The target was adenylate cyclase class 2 from Treponema.

Target sequence: MNEIELKARVSDRKKLTDTLNSFACFKGSLVRDDRYFAKKNEDGTFSKKKIRIRTQTENDKKTFILTWKRKELQQDSNGTQIEVNDEHECILSDDDCLVTFLEDTGYSVALKKHKEVSLWTYEEASFELCTVPPLGDFLEIEILTDSDSPEKIAEIKEKLGLLLLKAGLSASDIEPRMYSQMLEEVKGL

Starting minibinder sequence: RRVRLVVRVIDEDGHPGVVTLRAIDDDDGLRASADTEMGPPASRADIERARDLLPAIFTQALEEMR

In silico complex, binder last:
Amino acid sequence: MNEIELKARVSDRKKLTDTLNSFACFKGSLVRDDRYFAKKNEDGTFSKKKIRIRTQTENDKKTFILTWKRKELQQDSNGTQIEVNDEHECILSDDDCLVTFLEDTGYSVALKKHKEVSLWTYEEASFELCTVPPLGDFLEIEILTDSDSPEKIAEIKEKLGLLLLKAGLSASDIEPRMYSQMLEEVKGL
Amino acid sequence: RRVRLVVRVIDEDGHPGVVTLRAIDDDDGLRASADTEMGPPASRADIERARDLLPAIFTQALEEMR
Repeated sequence: MNEIELKARVSDRKKLTDTLNSFACFKGSLVRDDRYFAKKNEDGTFSKKKIRIRTQTENDKKTFILTWKRKELQQDSNGTQIEVNDEHECILSDDDCLVTFLEDTGYSVALKKHKEVSLWTYEEASFELCTVPPLGDFLEIEILTDSDSPEKIAEIKEKLGLLLLKAGLSASDIEPRMYSQMLEEVKGL
Repeated sequence: RRVRLVVRVIDEDGHPGVVTLRAIDDDDGLRASADTEMGPPASRADIERARDLLPAIFTQALEEMR
């Protein structure tokens, strides 16, 4: 099952919400507070292997989600290394013991992300209106597929572009950068 | 040196479980194991994910301590 998604900046939150309500089904809201744990290398940089603990709050109920992306390096036909992500997660009833263990073994929080999410669905697509301080508001549109076909993936990407227009946004609003990259750039000011 | 870590987990159906991770780090190297005790009934997929994820993190952290 593959996630195919795009992310766009939102300048008018109210207008977007009104538009989504006109064609999509509202599913609820939640808050995600992410901590990305990593070890510091001797040169002061953080290791690439990050362990995420997400505290998700929905209707005052907290859920702890542990995620670890095991990155695999593969070589293409030119010997260039490419990245293949292998994501594992489980739900914790609490994070106290694991956080203490990580800290005792040299991990610290490399990045924090706060995300407030409102979710709509329409056909096979999910629409998340996200507030990510201090970056502002974003719309994320996602379609899941079990196909690896380049033709099917291209079809889905084209559909995502049409759904973006249906939500009242345009290609110029698309934000290709990861939230983590944007958050790091703000800190570097 | 002996290391023990106990993590409380929940499956997709809300059933509680406990994963106990143990390691011995001595002259023969690092040897680690994991035991999973789930309350009845637990999703097999959630048990398998916990069995894979937690030992990998535990072992990596201990190896990186040198």

All structures, and all judgments of whether a replacement strengthened, weakened or maintained binding, were computed rather than measured.

The first variant combined Val7Met, in the binder's first strand, with Leu53His, in its helix. Val7 had only grazed the target's Leu92, whereas Leu53 had nestled among target residues Leu66, Trp68, His88, Glu89 and Cys90. Predicted affinity was lower, and the starting design remained the parent. No bound arrangement could be modelled reliably. Placing a polar histidine against leucine and tryptophan seemed the likelier cause, although the two replacements were not tested separately.

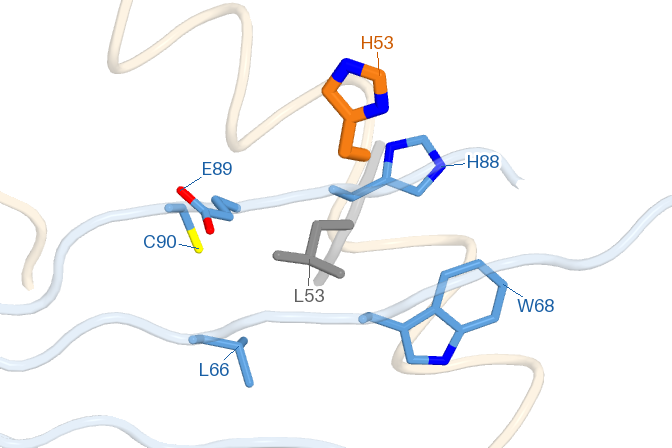
Leu53His is shown with target residues Leu66, Trp68, His88, Glu89 and Cys90, with the old side chain in gray, the new one in orange and the target's residues in blue. The close-ups each come from a single predicted structure, whose polar contacts are dashed; the text counts only contacts that most of the models share.

Ile10Leu altered a first-strand residue that had formed a backbone hydrogen bond with the target's Ile91 and rested against its Ser93. This variant had higher predicted affinity and became the parent. Leucine kept both interactions and also packed against Ile91, while the binder's Arg8 gained a salt bridge to the target's Asp94. Moving the side-chain branch one carbon away from the backbone may have let the paired strands fit together more closely.

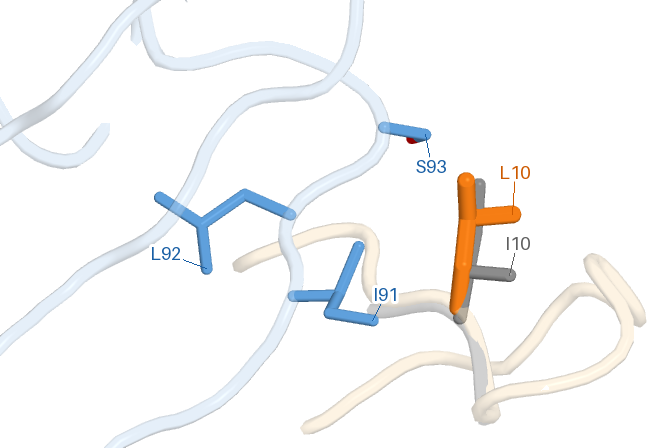
Ile10Leu is shown beside the target's Ile91, Leu92 and Ser93.

Leu5Val and Ile57Leu were made together. On the first strand, Leu5 had lain against the target's helical residues Cys97, Leu98 and Phe101; on the binder's helix, Ile57 had met the target's Ile51, Leu66 and Trp68. Predicted affinity was far lower, so neither was kept. The complex was too uncertain to assign contacts. Both replacements preserved hydrophobic character, which suggested that length or branching mattered at one or both sites.

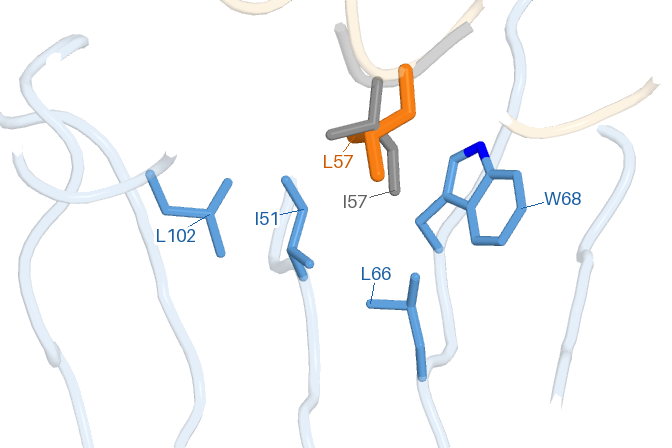
Ile57Leu appears among target residues Ile51, Leu66, Trp68 and Leu102.

Ala56Tyr put a large aromatic side chain on the helix, where alanine had touched the target's Trp68. The result was lower predicted affinity, and the parent stood. Tyrosine still met Trp68 and added a hydrogen bond to the target's Arg70, and the binder's Leu10 reached the target's Leu92. However, the binder's Gln60 lost the packing against Trp68 that it had in the parent. The ring may have crowded this neighbour a helical turn away, at a cost the hydrogen bond did not repay.

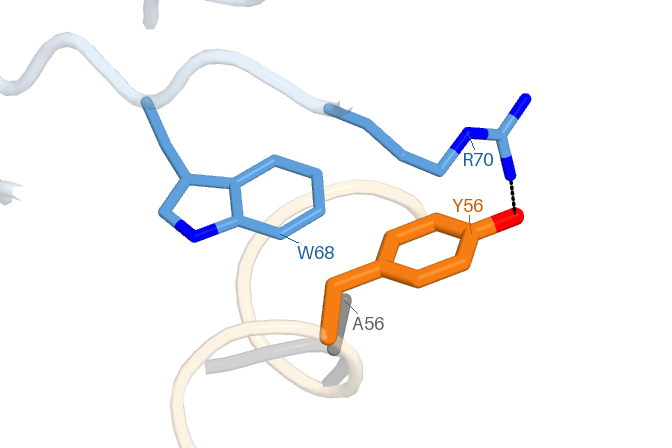
Ala56Tyr is drawn with the target's Trp68 and Arg70.

Further along the helix, Ala61Ile enlarged a residue that had sat against the target's Phe101 and Thr105. Predicted affinity fell below the parent's, and alanine was retained. The variant had no dependable placement on the target. A plausible explanation was that the helix approached the target too closely here to accommodate a branched side chain.

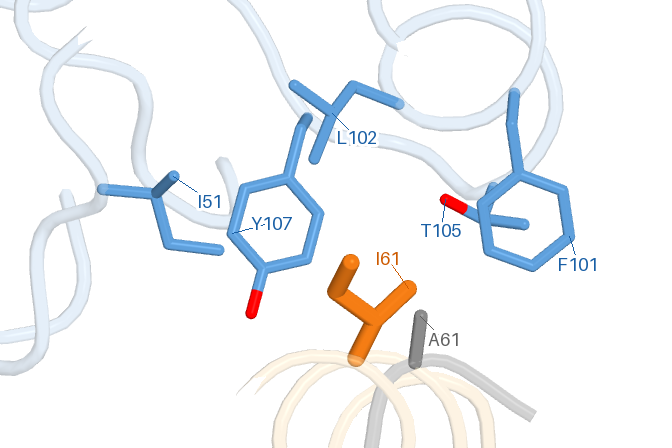
Ala61Ile is shown amid target residues Ile51, Phe101, Leu102, Thr105 and Tyr107.

Leu5Ile changed only the shape of the side chain that had packed against the target's Cys97, Leu98 and Phe101. It gave far lower predicted affinity and was dropped. No trustworthy complex emerged. Since the two residues are isomers, the loss pointed to geometry: isoleucine, branching next to the backbone, probably could not fill the same space against the target helix.

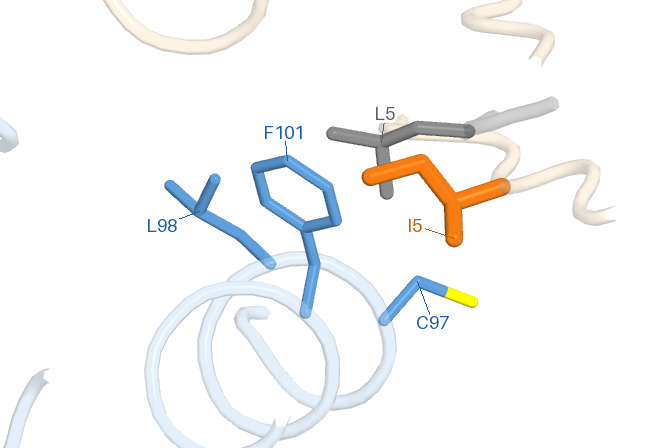
Leu5Ile is drawn against the target's Cys97, Leu98 and Phe101.

Leu5Phe presented an aromatic ring to that same target patch, in place of leucine's contacts with Cys97, Leu98 and Phe101. Here too predicted affinity was far lower, leaving the parent unchanged. The binding geometry was unresolved. Although phenylalanine can pair well with another aromatic residue, its broad, rigid ring was presumably a poor match for the space leucine occupied.

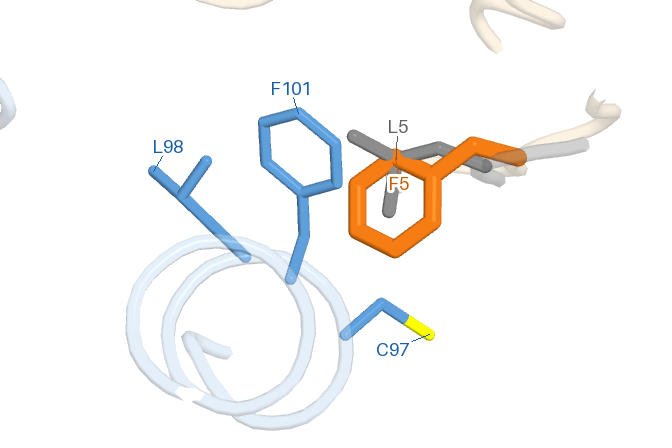
Leu5Phe appears with target residues Cys97, Leu98 and Phe101.

Thr36Ile lay in the binder's third strand, where threonine had made no lasting contact with the target. Predicted affinity was higher, and the replacement was carried forward alongside Ile10Leu. Isoleucine made no lasting contact either, so the interface did not explain the gain. Being hydrophobic and well suited to strands, it may have supported the binder's own fold.

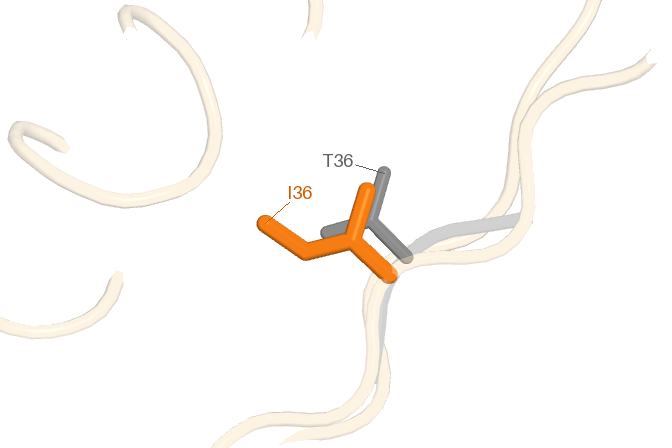
Thr36Ile is shown with no target residue near enough to draw.

Val6Trp introduced a bulky ring at a first-strand position that had only brushed the target's Cys97. The variant came out lower in predicted affinity and was set aside. Tryptophan likewise only brushed Cys97, while the neighbouring Leu5 of the binder lost its contact with the target's Leu98. The added bulk seemed to disturb Leu5 without supplying useful packing of its own.

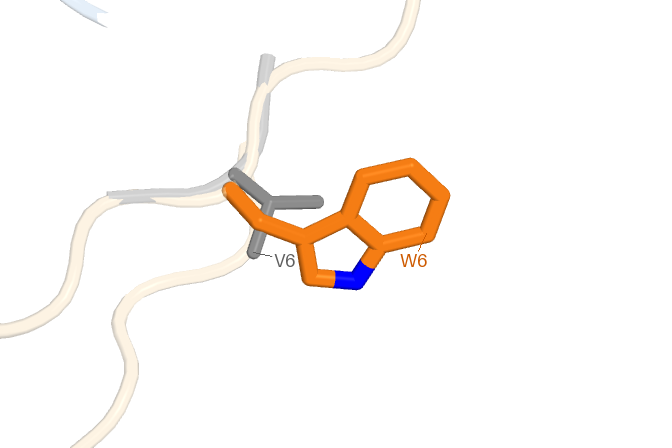
Val6Trp is drawn alone, with no target residue close enough to include.

Val3Thr, in the first strand, was paired with Pro55Leu, in the helix. Val3 had made glancing contact with the target's Phe101, and Pro55 had no consistent partner on the target. Predicted affinity was far higher, and both replacements entered the parent. Neither position changed its own contacts, but the binder's Ala50 now packed against the target's Cys90, and its Leu54 against the target's Leu98. Proline lacks the backbone hydrogen needed for regular helical bonding, so its removal may have let this stretch settle onto the target. That remained an inference, because neither replacement was tried alone.

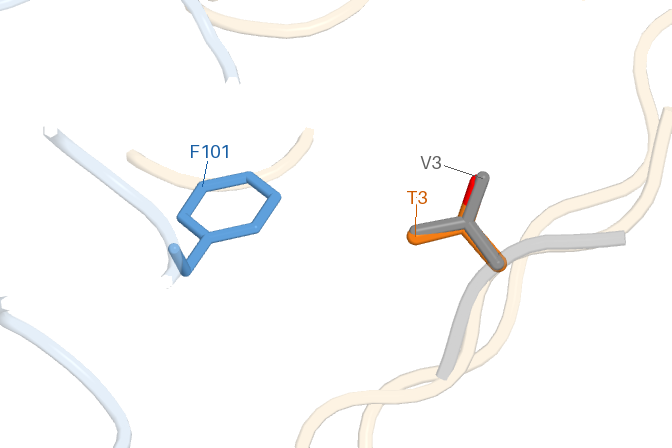
Val3Thr is shown near the target's Phe101.

The next variant carried Leu5Ala and Gln60Ile. Leu5 had covered the target's Cys97, Leu98 and Phe101, while Gln60, on the helix, had leaned on the target's Trp68. With far lower predicted affinity, the pair was discarded. The model offered no credible bound structure. Given the other results at position 5, trimming leucine to a methyl group was probably enough to account for the loss, and the effect of Gln60Ile stayed unknown.

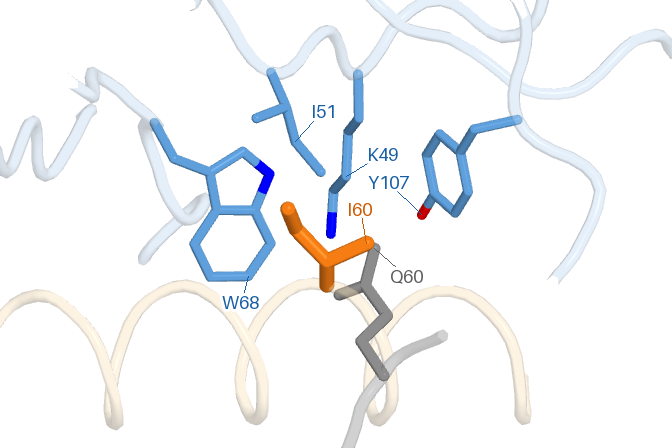
Gln60Ile is shown with the variant laid onto the parent's pose, beside target residues Lys49, Ile51, Trp68 and Tyr107.

Ile57Phe enlarged the helix residue that had packed against the target's Ile51, Leu66 and Trp68. Predicted affinity was lower, and isoleucine stayed. The ring kept those partners and extended to the target's Leu98, Phe101 and Leu102. Elsewhere, binder residues Leu10 and Leu54 gained packing with the target's Leu92 and Cys90, respectively, and Glu64 formed a salt bridge to the target's Lys49. Against this, the binder's Val9 lost a backbone hydrogen bond to target Ser93, its Ala50 left target Cys90, and its Leu53 left target Leu66. The larger ring probably shifted the binder, broadening contact at the expense of fit.

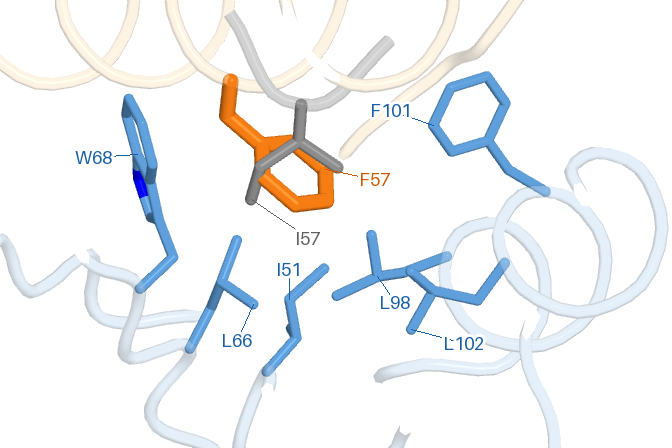
Ile57Phe appears among the target's Ile51, Leu66, Trp68, Leu98, Phe101 and Leu102.

Ile24Arg, in the second strand, was combined with Met65Ala, near the end of the helix. Ile24 had not engaged the target steadily, and Met65 had touched the target's Thr105. Predicted affinity was about the same, so the parent was kept. Arginine found no steady partner, while alanine still reached Thr105, suggesting that methionine's length contributed little there.

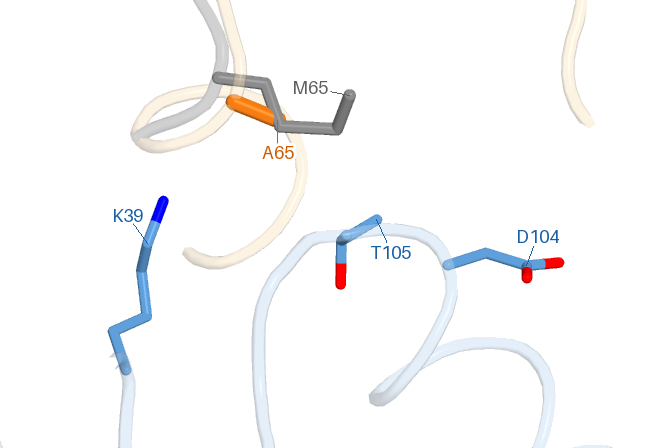
Met65Ala is drawn with target residues Lys39, Asp104 and Thr105.

Arg8Gly removed the side chain from a first-strand residue that had paired through its backbone with the target's Ser93 and formed a salt bridge with its Asp94. This left predicted affinity essentially unchanged, and it was not adopted. Glycine preserved the pairing and made a further backbone hydrogen bond to Ser93, while the salt bridge and the bond from the binder's Val9 to Ser93 disappeared. The backbone apparently mattered more here than the charge.

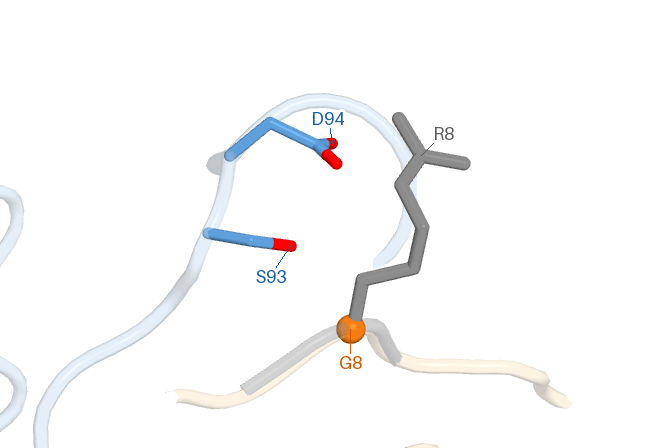
Arg8Gly is shown beside the target's Ser93 and Asp94.

Glu37Ala and Ala56Gly shortened a third-strand residue with no persistent target contact and a helix residue that had rested on the target's Trp68. Predicted affinity held roughly level, and the parent remained. Ala37 also had no persistent contact, and Gly56 only skimmed Trp68. Unless the replacements offset each other, the methyl group at position 56 was a minor contributor.

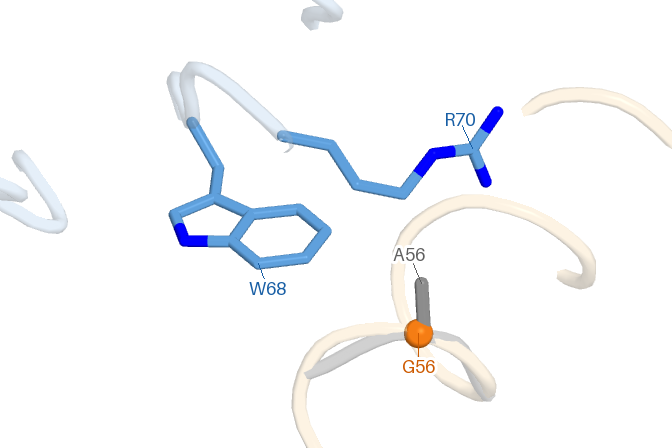
Ala56Gly appears with the target's Trp68 and Arg70.

Arg8Thr was made together with Gln60Phe. Arg8 had bonded to the target's Ser93 and Asp94, and Gln60 had packed against its Trp68. Predicted affinity was comparable to the parent's, and neither replacement was carried forward. Threonine gave up the salt bridge but kept the backbone pairing and packed against Ser93, while phenylalanine touched the target's Lys49 as well as Trp68. The binder's Leu10 gained contact with target Leu92, and its Val9 lost the hydrogen bond to Ser93. These exchanges may have roughly cancelled.

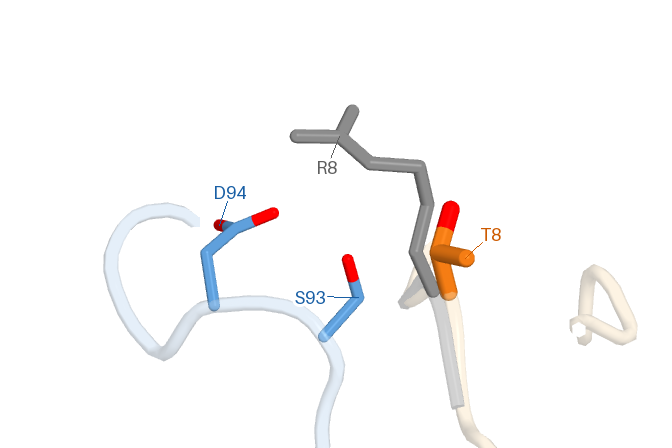
Arg8Thr is drawn next to target residues Ser93 and Asp94.

The best design overall carried Val3Thr, Ile10Leu, Thr36Ile and Pro55Leu. Its predicted affinity was far higher than that of the starting design, and its interface was modelled with confidence.

Final sequence: RRTRLVVRVLDEDGHPGVVTLRAIDDDDGLRASADIEMGPPASRADIERARDLLLAIFTQALEEMR

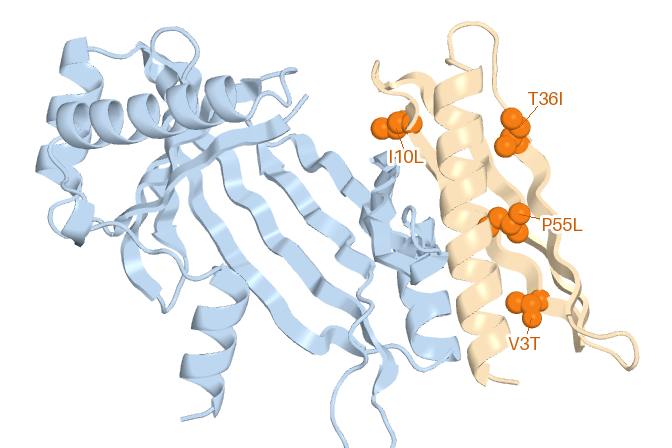
The whole final complex is shown with the target in pale blue, the binder in pale orange and the side chains that differ from the start as orange spheres.

The predictions favored a binder that paired a strand with the target's Ile91 to Ser93 segment and laid a hydrophobic helix face across its Leu66, Trp68 and Phe101. On the binder's strand, positions 8 to 10 supplied backbone hydrogen bonds, with leucine preferred over isoleucine at 10 and considerable freedom at 8. Position 5 called for leucine against the target's Cys97, Leu98 and Phe101: isoleucine and phenylalanine each gave far lower predicted affinity, as did the paired variants containing valine or alanine.

On the binder's helix, the favored pattern was aliphatic side chains at Leu53, Leu54 and Ile57, small residues at 56 and 61, and leucine in place of proline at 55, a replacement judged only together with Val3Thr. Binder residues Phe58 and Leu62 packed against the target's Phe101, and Glu64 engaged the target's Lys39 and Tyr107, though none of these positions was varied. Away from the interface, isoleucine was preferred to threonine at 36. The predictions argued against extra bulk at binder positions 6, 56, 57 and 61 and, less certainly, against a polar residue at 53. They favored preserving the fit of the strand and helix over reaching for additional contacts with larger side chains.